The target is the antitoxin component of a toxin-antitoxin system, a ribbon-helix-helix domain protein from the FCB group of bacteria; the sequence shown may be one domain of it.

Target: MNKQMKYLVEGITKDIIAYLMEDNRCDLSTALKEFYNSETFAKLSDESTGLYIESSAYVYEMLKGELKFGEI

Starting binder, a nanobody, with both chains numbered sequentially as shown: EVQLQASGGGLVQAGGSLRLSCAASGRTSNIIGMAWFRQAPGKEREFVTAIDVDGRSTSYTDSVKGRFTISRDNAKNTVYLEMNSLKPEDTAVYYCATLGFSSSSGGPPRSFELYWGQGTQVTVSS

Predicted starting complex, target first:
Amino acid sequence: MNKQMKYLVEGITKDIIAYLMEDNRCDLSTALKEFYNSETFAKLSDESTGLYIESSAYVYEMLKGELKFGEI
Amino acid sequence: EVQLQASGGGLVQAGGSLRLSCAASGRTSNIIGMAWFRQAPGKEREFVTAIDVDGRSTSYTDSVKGRFTISRDNAKNTVYLEMNSLKPEDTAVYYCATLGFSSSSGGPPRSFELYWGQGTQVTVSS
Repeated sequence: MNKQMKYLVEGITKDIIAYLMEDNRCDLSTALKEFYNSETFAKLSDESTGLYIESSAYVYEMLKGELKFGEI
Repeated sequence: EVQLQASGGGLVQAGGSLRLSCAASGRTSNIIGMAWFRQAPGKEREFVTAIDVDGRSTSYTDSVKGRFTISRDNAKNTVYLEMNSLKPEDTAVYYCATLGFSSSSGGPPRSFELYWGQGTQVTVSS
């Protein structure tokens, strides 16, 4: 992962962790586990998807969709 | 602004135990939690465990649940990872990370500072 991609991915990650904690009222440790184990994070960190150039809100909507289907 | 020092790695036989430590220094007042990640050669970095700053809330990836324990020494800004019943698949470089708020405003977008330490090698032989 090049330096620019790493910066973008980490910026999105920070935002998503905050969104999870706020929206689900969950602890940091839970938010970290949920996001980093998700397929959404796998795609975000995959250079071929280009997901890292999207907004944090866009990526977060993807994550919310994944968790609804994956959890229930 | 935050420096993280991970230590305690080494070579151990399968079924063995290791204890990793991660000490935080610098601007630690905004830290809200600390975590361990690991990366095997040729693989993506993966989440292992995390602990909130108050030491009460923890989470573990499924593959380490029941074998690994994270704890925190609040007085020292130090986090420990006790690894028991180690398996060859646990072989990796282990990284500690910390997250803390970068802004007091609290408005969108939410911002954490994410800092990574240098890794410590854990090798589990079969």

Every structure, contact and ranking described here is computed by a model; none has been measured.

**Round 1: isoleucine 32 to alanine**

The binder's Ile32, in CDR1, packs against the target's Leu28. The replacement keeps the side chain nonpolar but makes it much smaller. The variant ranks level with the parent, so the starting design stays in place. Ala32 only grazes the target's Leu28, which suggests that this nonpolar contact contributes little to the predicted binding.

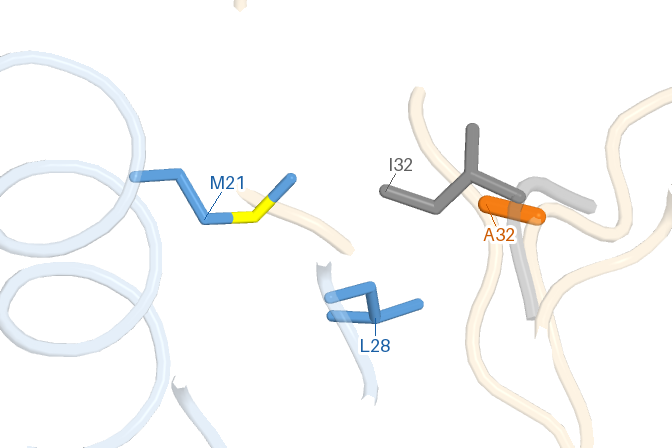
Isoleucine 32 to alanine in close-up, with the old side chain in gray, the new one in orange and the target's Met21 and Leu28 in blue. The close-ups each come from a single predicted structure, whose polar contacts are dashed; some don't hold up in repeat predictions, and the text doesn't count them.

**Round 2: serine 59 to glycine**

Ser59 lies in CDR2. Its side chain hydrogen-bonds to the backbone of the target's Ser29 and packs against the target's Ser29 and Lys33. Glycine removes that side chain. The variant ranks worse, and the parent is kept. Gly59 has little more than a glancing contact with the target's Ser29, and the likely reason for the drop is the missing hydrogen bond, which glycine has no side chain to make.

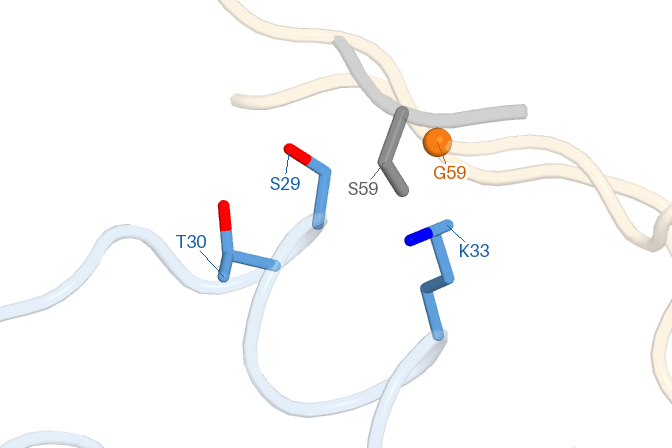
Serine 59 to glycine, shown with the target's Ser29, Thr30 and Lys33.

**Round 3: serine 57 to glutamine, threonine 58 to histidine, arginine 110 to asparagine**

Three replacements come together. In CDR2, Ser57 hydrogen-bonds to the target's Asp27 and packs on it, while Thr58 makes slight contact with the target's Ser29. In CDR3, Arg110 forms a salt bridge with the target's Glu22. The combination ranks worse than the parent and is not carried forward. Gln57 still packs on the target's Asp27 but without the hydrogen bond, His58 touches no more than Thr58 did, and Asn110 has no lasting contact. The binder's Leu99 also loses its packing on the target's Leu32. Losing a positive charge opposite Glu22 may contribute, but the three changes cannot be separated.

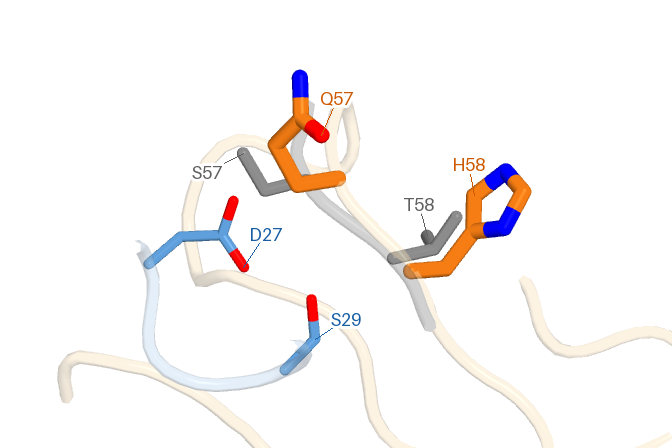
Serine 57 to glutamine and threonine 58 to histidine, beside the target's Asp27 and Ser29.

**Round 4: isoleucine 32 to methionine, glycine 33 to serine, serine 57 to aspartate**

Two of these replacements fall in CDR1, where Ile32 packs on the target's Leu28 and Gly33 just meets the same residue. The third is in CDR2, at the Ser57 that hydrogen-bonds to the target's Asp27. Together they rank far worse, and the parent is unchanged. The model no longer places the binder with confidence, so no new contacts can be read. One plausible factor is that Asp57 would set a second negative charge near the target's Asp27, though any of the three could be responsible.

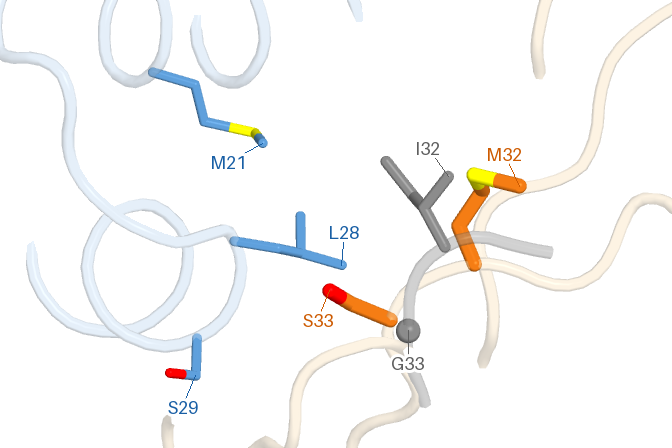
Isoleucine 32 to methionine and glycine 33 to serine, with the variant laid onto the parent's pose near the target's Met21, Leu28 and Ser29.

**Round 5: aspartate 52 to lysine, arginine 110 to tyrosine, phenylalanine 112 to serine**

Asp52, in CDR2, packs on the target's Leu28, and its side chain hydrogen-bonds to the backbone of the target's Leu28 and Ser29, despite sitting close to the like-charged Asp27. In CDR3, Arg110 pairs with the target's Glu22, and Phe112 packs on the target's Lys14, Ile17, Ala18 and Met21. The triple variant ranks far worse and is dropped. Its predicted placement is too uncertain to interpret. Serine is small and polar, a poor substitute for phenylalanine on a largely nonpolar patch, but the round does not show how much each replacement matters.

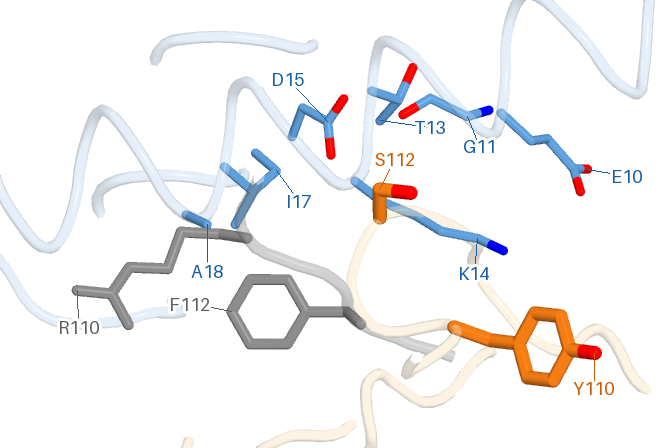
Phenylalanine 112 to serine and arginine 110 to tyrosine, laid onto the parent's pose beside the target's Glu10, Gly11, Thr13, Lys14, Asp15, Ile17 and Ala18.

**Round 6: aspartate 52 to tyrosine**

Here Asp52 changes alone. It is the CDR2 residue whose side chain hydrogen-bonds to the backbone of the target's Leu28 and Ser29. Tyrosine is larger, aromatic and uncharged. The result ranks far worse, leaving the parent as it was. No dependable pose emerges. The likely problem is that a bulky ring cannot take the place of a compact, hydrogen-bonding acid.

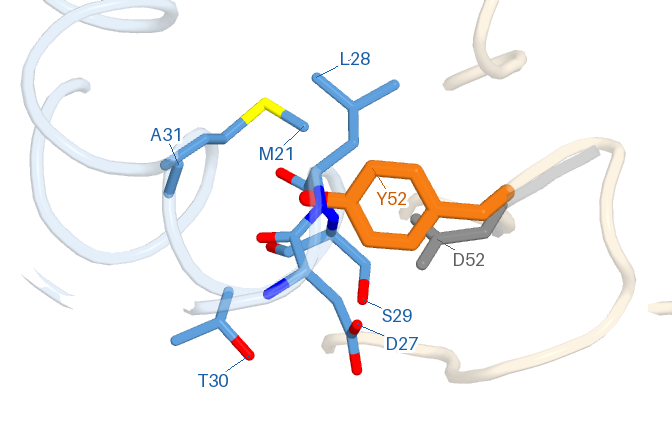
Aspartate 52 to tyrosine, laid onto the parent's pose with the target's Met21, Asp27, Leu28, Ser29, Thr30 and Ala31.

**Round 7: phenylalanine 112 to glutamate**

Phe112, in CDR3, packs across the target's Lys14, Ile17, Ala18 and Met21. Glutamate puts a negative charge in its place. The variant ranks far worse, and the parent holds. The model loses its confident placement of the binder. A charged group probably pays too much to sit against Ile17, Ala18 and Met21, even with the target's Lys14 nearby.

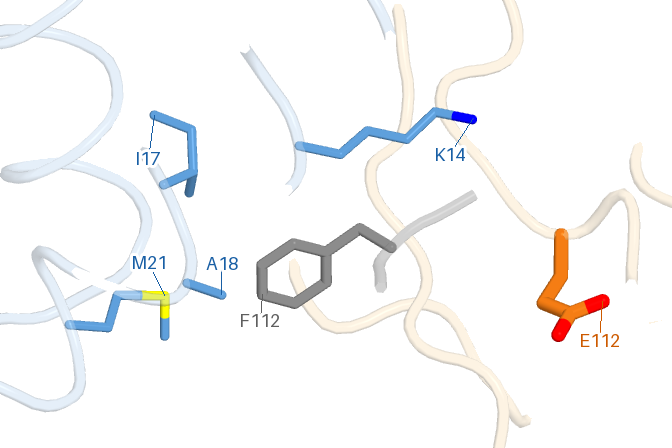
Phenylalanine 112 to glutamate, laid onto the parent's pose beside the target's Lys14, Ile17, Ala18 and Met21.

**Round 8: glycine 55 to serine**

Gly55, in CDR2, has no steady contact with the target. Serine adds a small hydroxyl group. The variant ranks better than the parent and becomes the new parent. Ser55 hydrogen-bonds to the target's Asp27. Nearby, the binder's Asp52 gains a hydrogen bond to the target's Ser29 side chain, and the backbone of Ser57 gains one to Ser29. A small polar group close to an acidic residue is a reasonable explanation for the predicted gain.

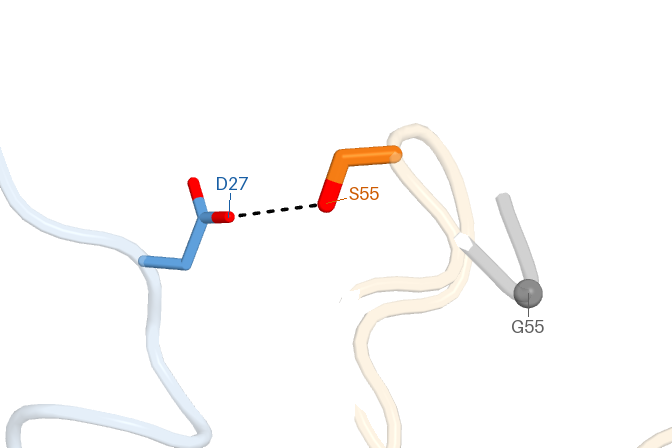
Glycine 55 to serine near the target's Asp27, with the old binder laid onto the new pose.

**Round 9: glycine 33 to leucine, serine 57 to asparagine, leucine 114 to asparagine**

In the new parent, Gly33 of CDR1 still lightly touches the target's Leu28. Ser57 of CDR2 hydrogen-bonds to the target's Asp27 and, through its backbone, to Ser29. Leu114 of CDR3 packs on the target's Glu10 and Lys14. The three replacements together rank far worse, so the parent with Ser55 remains. The predicted pose is unreliable. Leu33 may be too large for its position, but the round cannot isolate that effect.

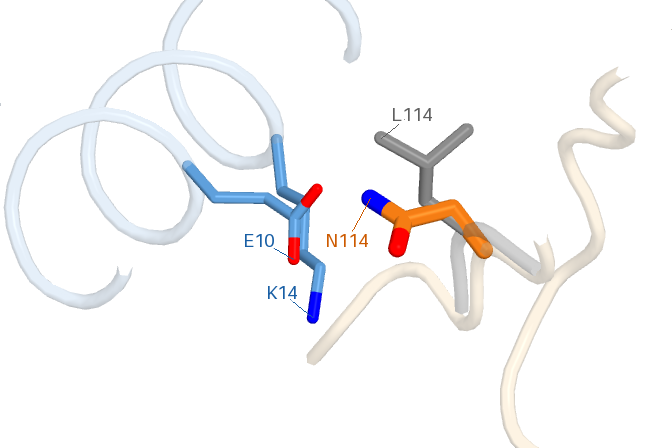
Leucine 114 to asparagine, laid onto the parent's pose beside the target's Glu10 and Lys14.

**Round 10: aspartate 52 to tyrosine**

The replacement from round 6 is tried again, now with Ser55 present. Asp52 packs on the target's Asp27 and Leu28, and its side chain hydrogen-bonds to the backbone of Leu28 and Ser29 and to the side chain of Ser29. Once more the variant ranks far worse and is set aside. The binder again lacks a trustworthy placement, and the same inference applies: tyrosine's bulk does not make up for the lost acid.

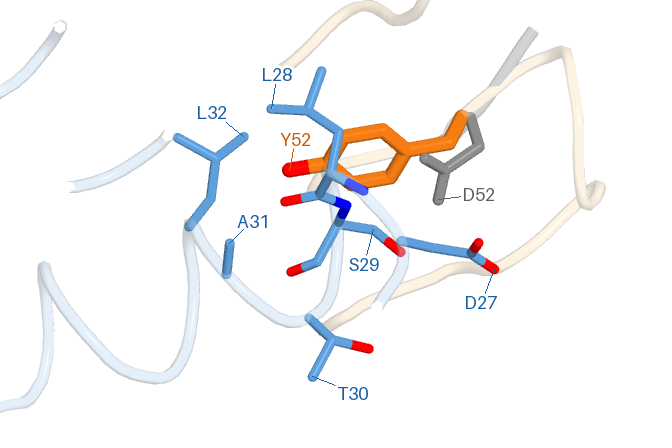
Aspartate 52 to tyrosine in the parent with serine 55, laid onto that parent's pose with the target's Asp27, Leu28, Ser29, Thr30, Ala31 and Leu32.

**Round 11: aspartate 52 to isoleucine**

The same CDR2 aspartate, with the same contacts, is now replaced by a nonpolar residue without an aromatic ring. The variant ranks far worse, and the parent stands. Its pose cannot be read with confidence. Isoleucine removes the negative charge close to the target's Asp27, but its side chain cannot hydrogen-bond, which probably matters more.

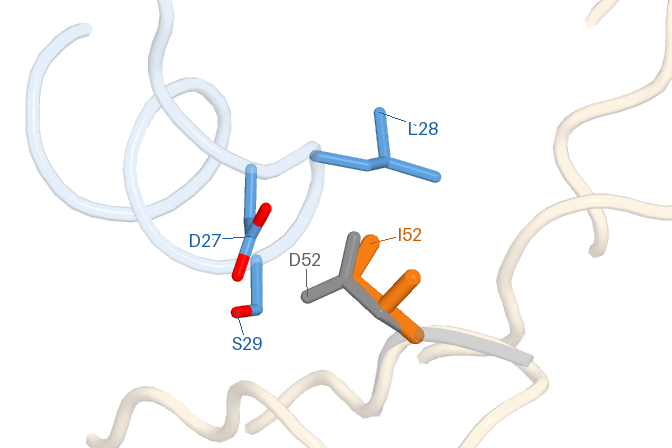
Aspartate 52 to isoleucine, laid onto the parent's pose beside the target's Asp27, Leu28 and Ser29.

**Round 12: alanine 50 to tyrosine**

Ala50, in CDR2, packs its small side chain on the target's Ser29. Tyrosine is far larger. The variant ranks far worse and is not kept. The model gives no firm position for Tyr50; crowding at a close contact is the simplest explanation.

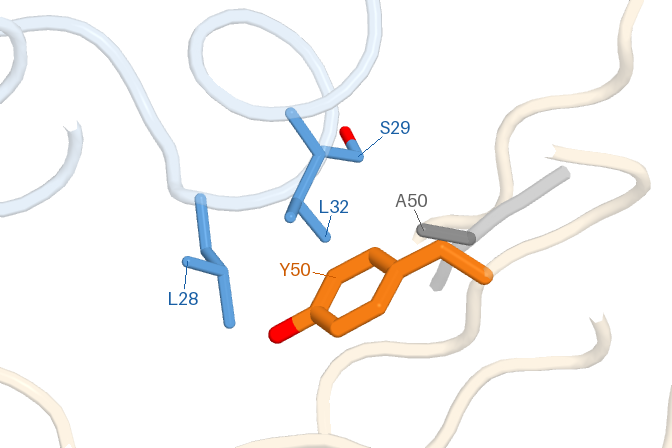
Alanine 50 to tyrosine, shown with the target's Leu28, Ser29 and Leu32.

**Round 13: serine 59 to glutamine, leucine 99 to valine, arginine 110 to histidine**

Ser59 of CDR2 hydrogen-bonds to the backbone of the target's Ser29 and packs on Ser29 and Lys33. Leu99 of CDR3 packs on the target's Leu28 and Leu32. Arg110, also in CDR3, has no steady contact in this parent. The combination ranks better and becomes the parent. Gln59 packs on the target's Ser29, Thr30 and Lys33 and hydrogen-bonds to Thr30. Val99 keeps only Leu28, and His110 remains without steady contact. Two contacts disappear: the Ser57 backbone bond to the target's Ser29 and Leu114's packing on Glu10. Glutamine's longer polar side chain may help, but the gain belongs to the set.

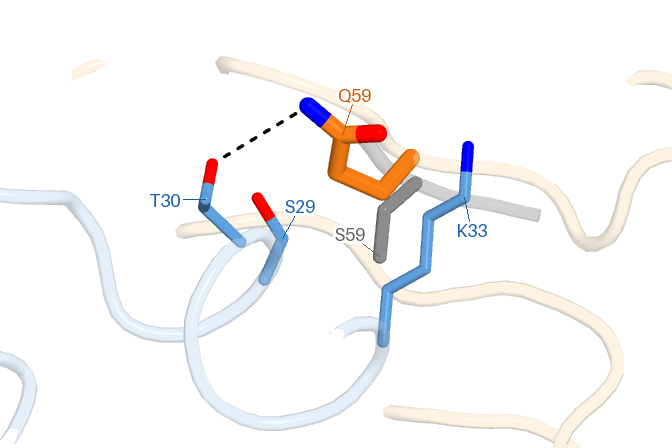
Serine 59 to glutamine beside the target's Ser29, Thr30 and Lys33.

**Round 14: glycine 33 to alanine**

Gly33, in CDR1, makes only slight contact with the target's Leu28. Alanine adds a single methyl group. Even so, the variant ranks far worse, and the parent is retained. Ala33 packs on the target's Leu28, while the binder's Asp52 loses its own packing there. The added methyl may crowd this spot, though the contacts alone do not account for so large a drop.

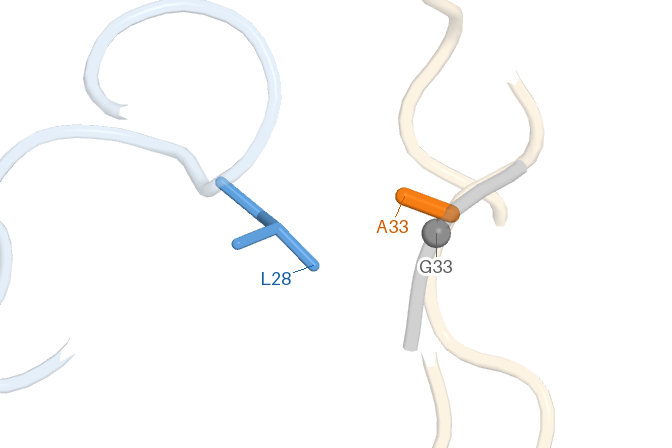
Glycine 33 to alanine beside the target's Leu28.

**Round 15: aspartate 52 to methionine, phenylalanine 112 to glutamate, leucine 114 to aspartate**

Asp52 of CDR2 now packs on the target's Asp27, Leu28 and Ser29 and keeps its hydrogen bonds to Leu28 and Ser29. In CDR3, Phe112 packs on the target's Ile17, Ala18 and Met21, and Leu114 on Lys14. Changed together, they rank far worse, and the parent stays. No confident arrangement is predicted. Methionine cannot replace aspartate's charged, hydrogen-bonding group, and glutamate again brings charge to a nonpolar patch; their separate shares are unknown.

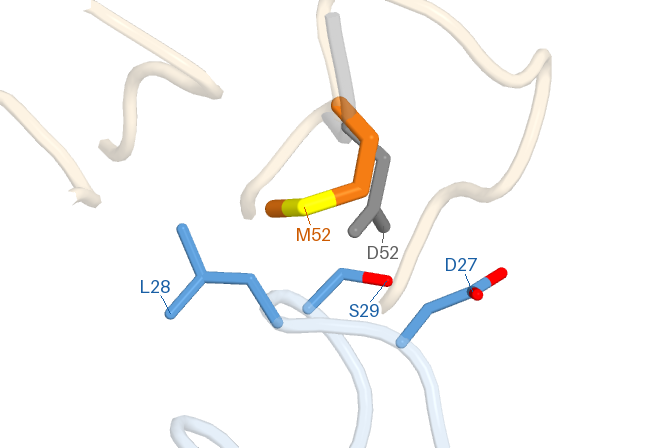
Aspartate 52 to methionine, laid onto the parent's pose with the target's Asp27, Leu28 and Ser29.

**Round 16: phenylalanine 112 to leucine**

Phe112 packs on the target's Ile17, Ala18 and Met21. Leucine is smaller and not aromatic, but still nonpolar. The variant ranks better and takes over as parent. Leu112 packs on the target's Ile17 and Ala18 and gives up Met21. Its nonpolar character suits the patch, but the contact list does not explain why fewer contacts rank higher.

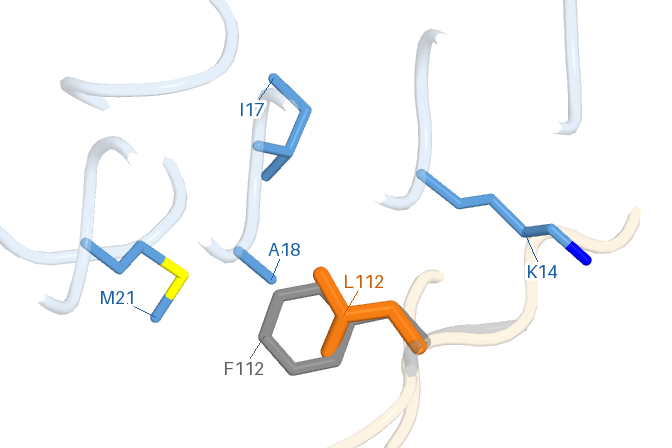
Phenylalanine 112 to leucine beside the target's Lys14, Ile17, Ala18 and Met21.

**Round 17: glycine 33 to lysine**

Gly33 still only brushes the target's Leu28. Lysine brings a long, positively charged side chain to this CDR1 position. The variant ranks far worse, so the parent from round 16 is kept. The binder's placement becomes uncertain, most likely because the position has little room for a side chain.

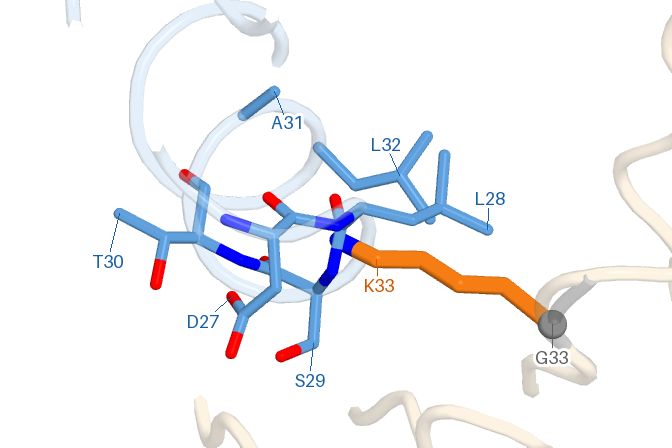
Glycine 33 to lysine, laid onto the parent's pose with the target's Asp27, Leu28, Ser29, Thr30, Ala31 and Leu32.

**The best design and what the target favors**

The best design is the parent from round 16, which ranks far better than the starting binder: EVQLQASGGGLVQAGGSLRLSCAASGRTSNIIGMAWFRQAPGKEREFVTAIDVDSRSTQYTDSVKGRFTISRDNAKNTVYLEMNSLKPEDTAVYYCATVGFSSSSGGPPHSLELYWGQGTQVTVSS

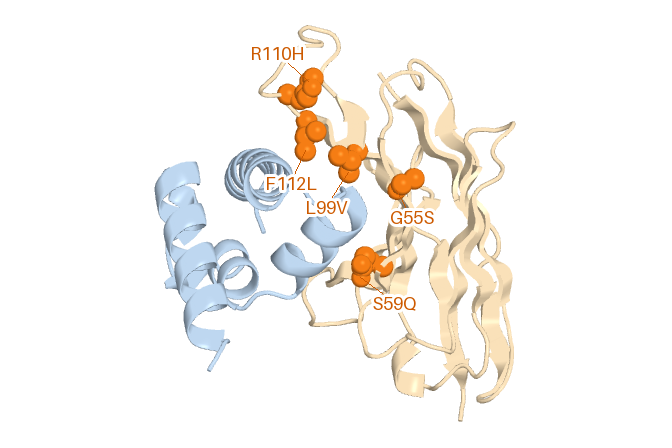
The whole complex, with the target in pale blue, the binder in pale orange and the side chains that differ from the start as orange spheres.

The predictions favor a polar CDR2 against the target's Asp27 to Lys33 stretch. Position 52 wants aspartate: every replacement tried there ranks far worse, two of them only in combinations. Serine at 55 is favored for its hydrogen bond to the target's Asp27. Position 59 needs a polar side chain; glycine ranks worse, while glutamine appears in a successful set. Position 50 should stay small, since tyrosine ranks far worse.

In CDR1, position 33 is best left as glycine. Alanine and lysine each fail alone in the predictions, and serine and leucine fail in company. Position 32 tolerates alanine.

In CDR3, position 112 wants a nonpolar side chain against the target's Ile17 and Ala18, with leucine favored over phenylalanine and glutamate to be avoided. Valine 99 and histidine 110 are acceptable within their set, but their own effects are untested. Changes at 57 and 114 appear only in losing combinations, so keeping serine and leucine there is cautious rather than proven.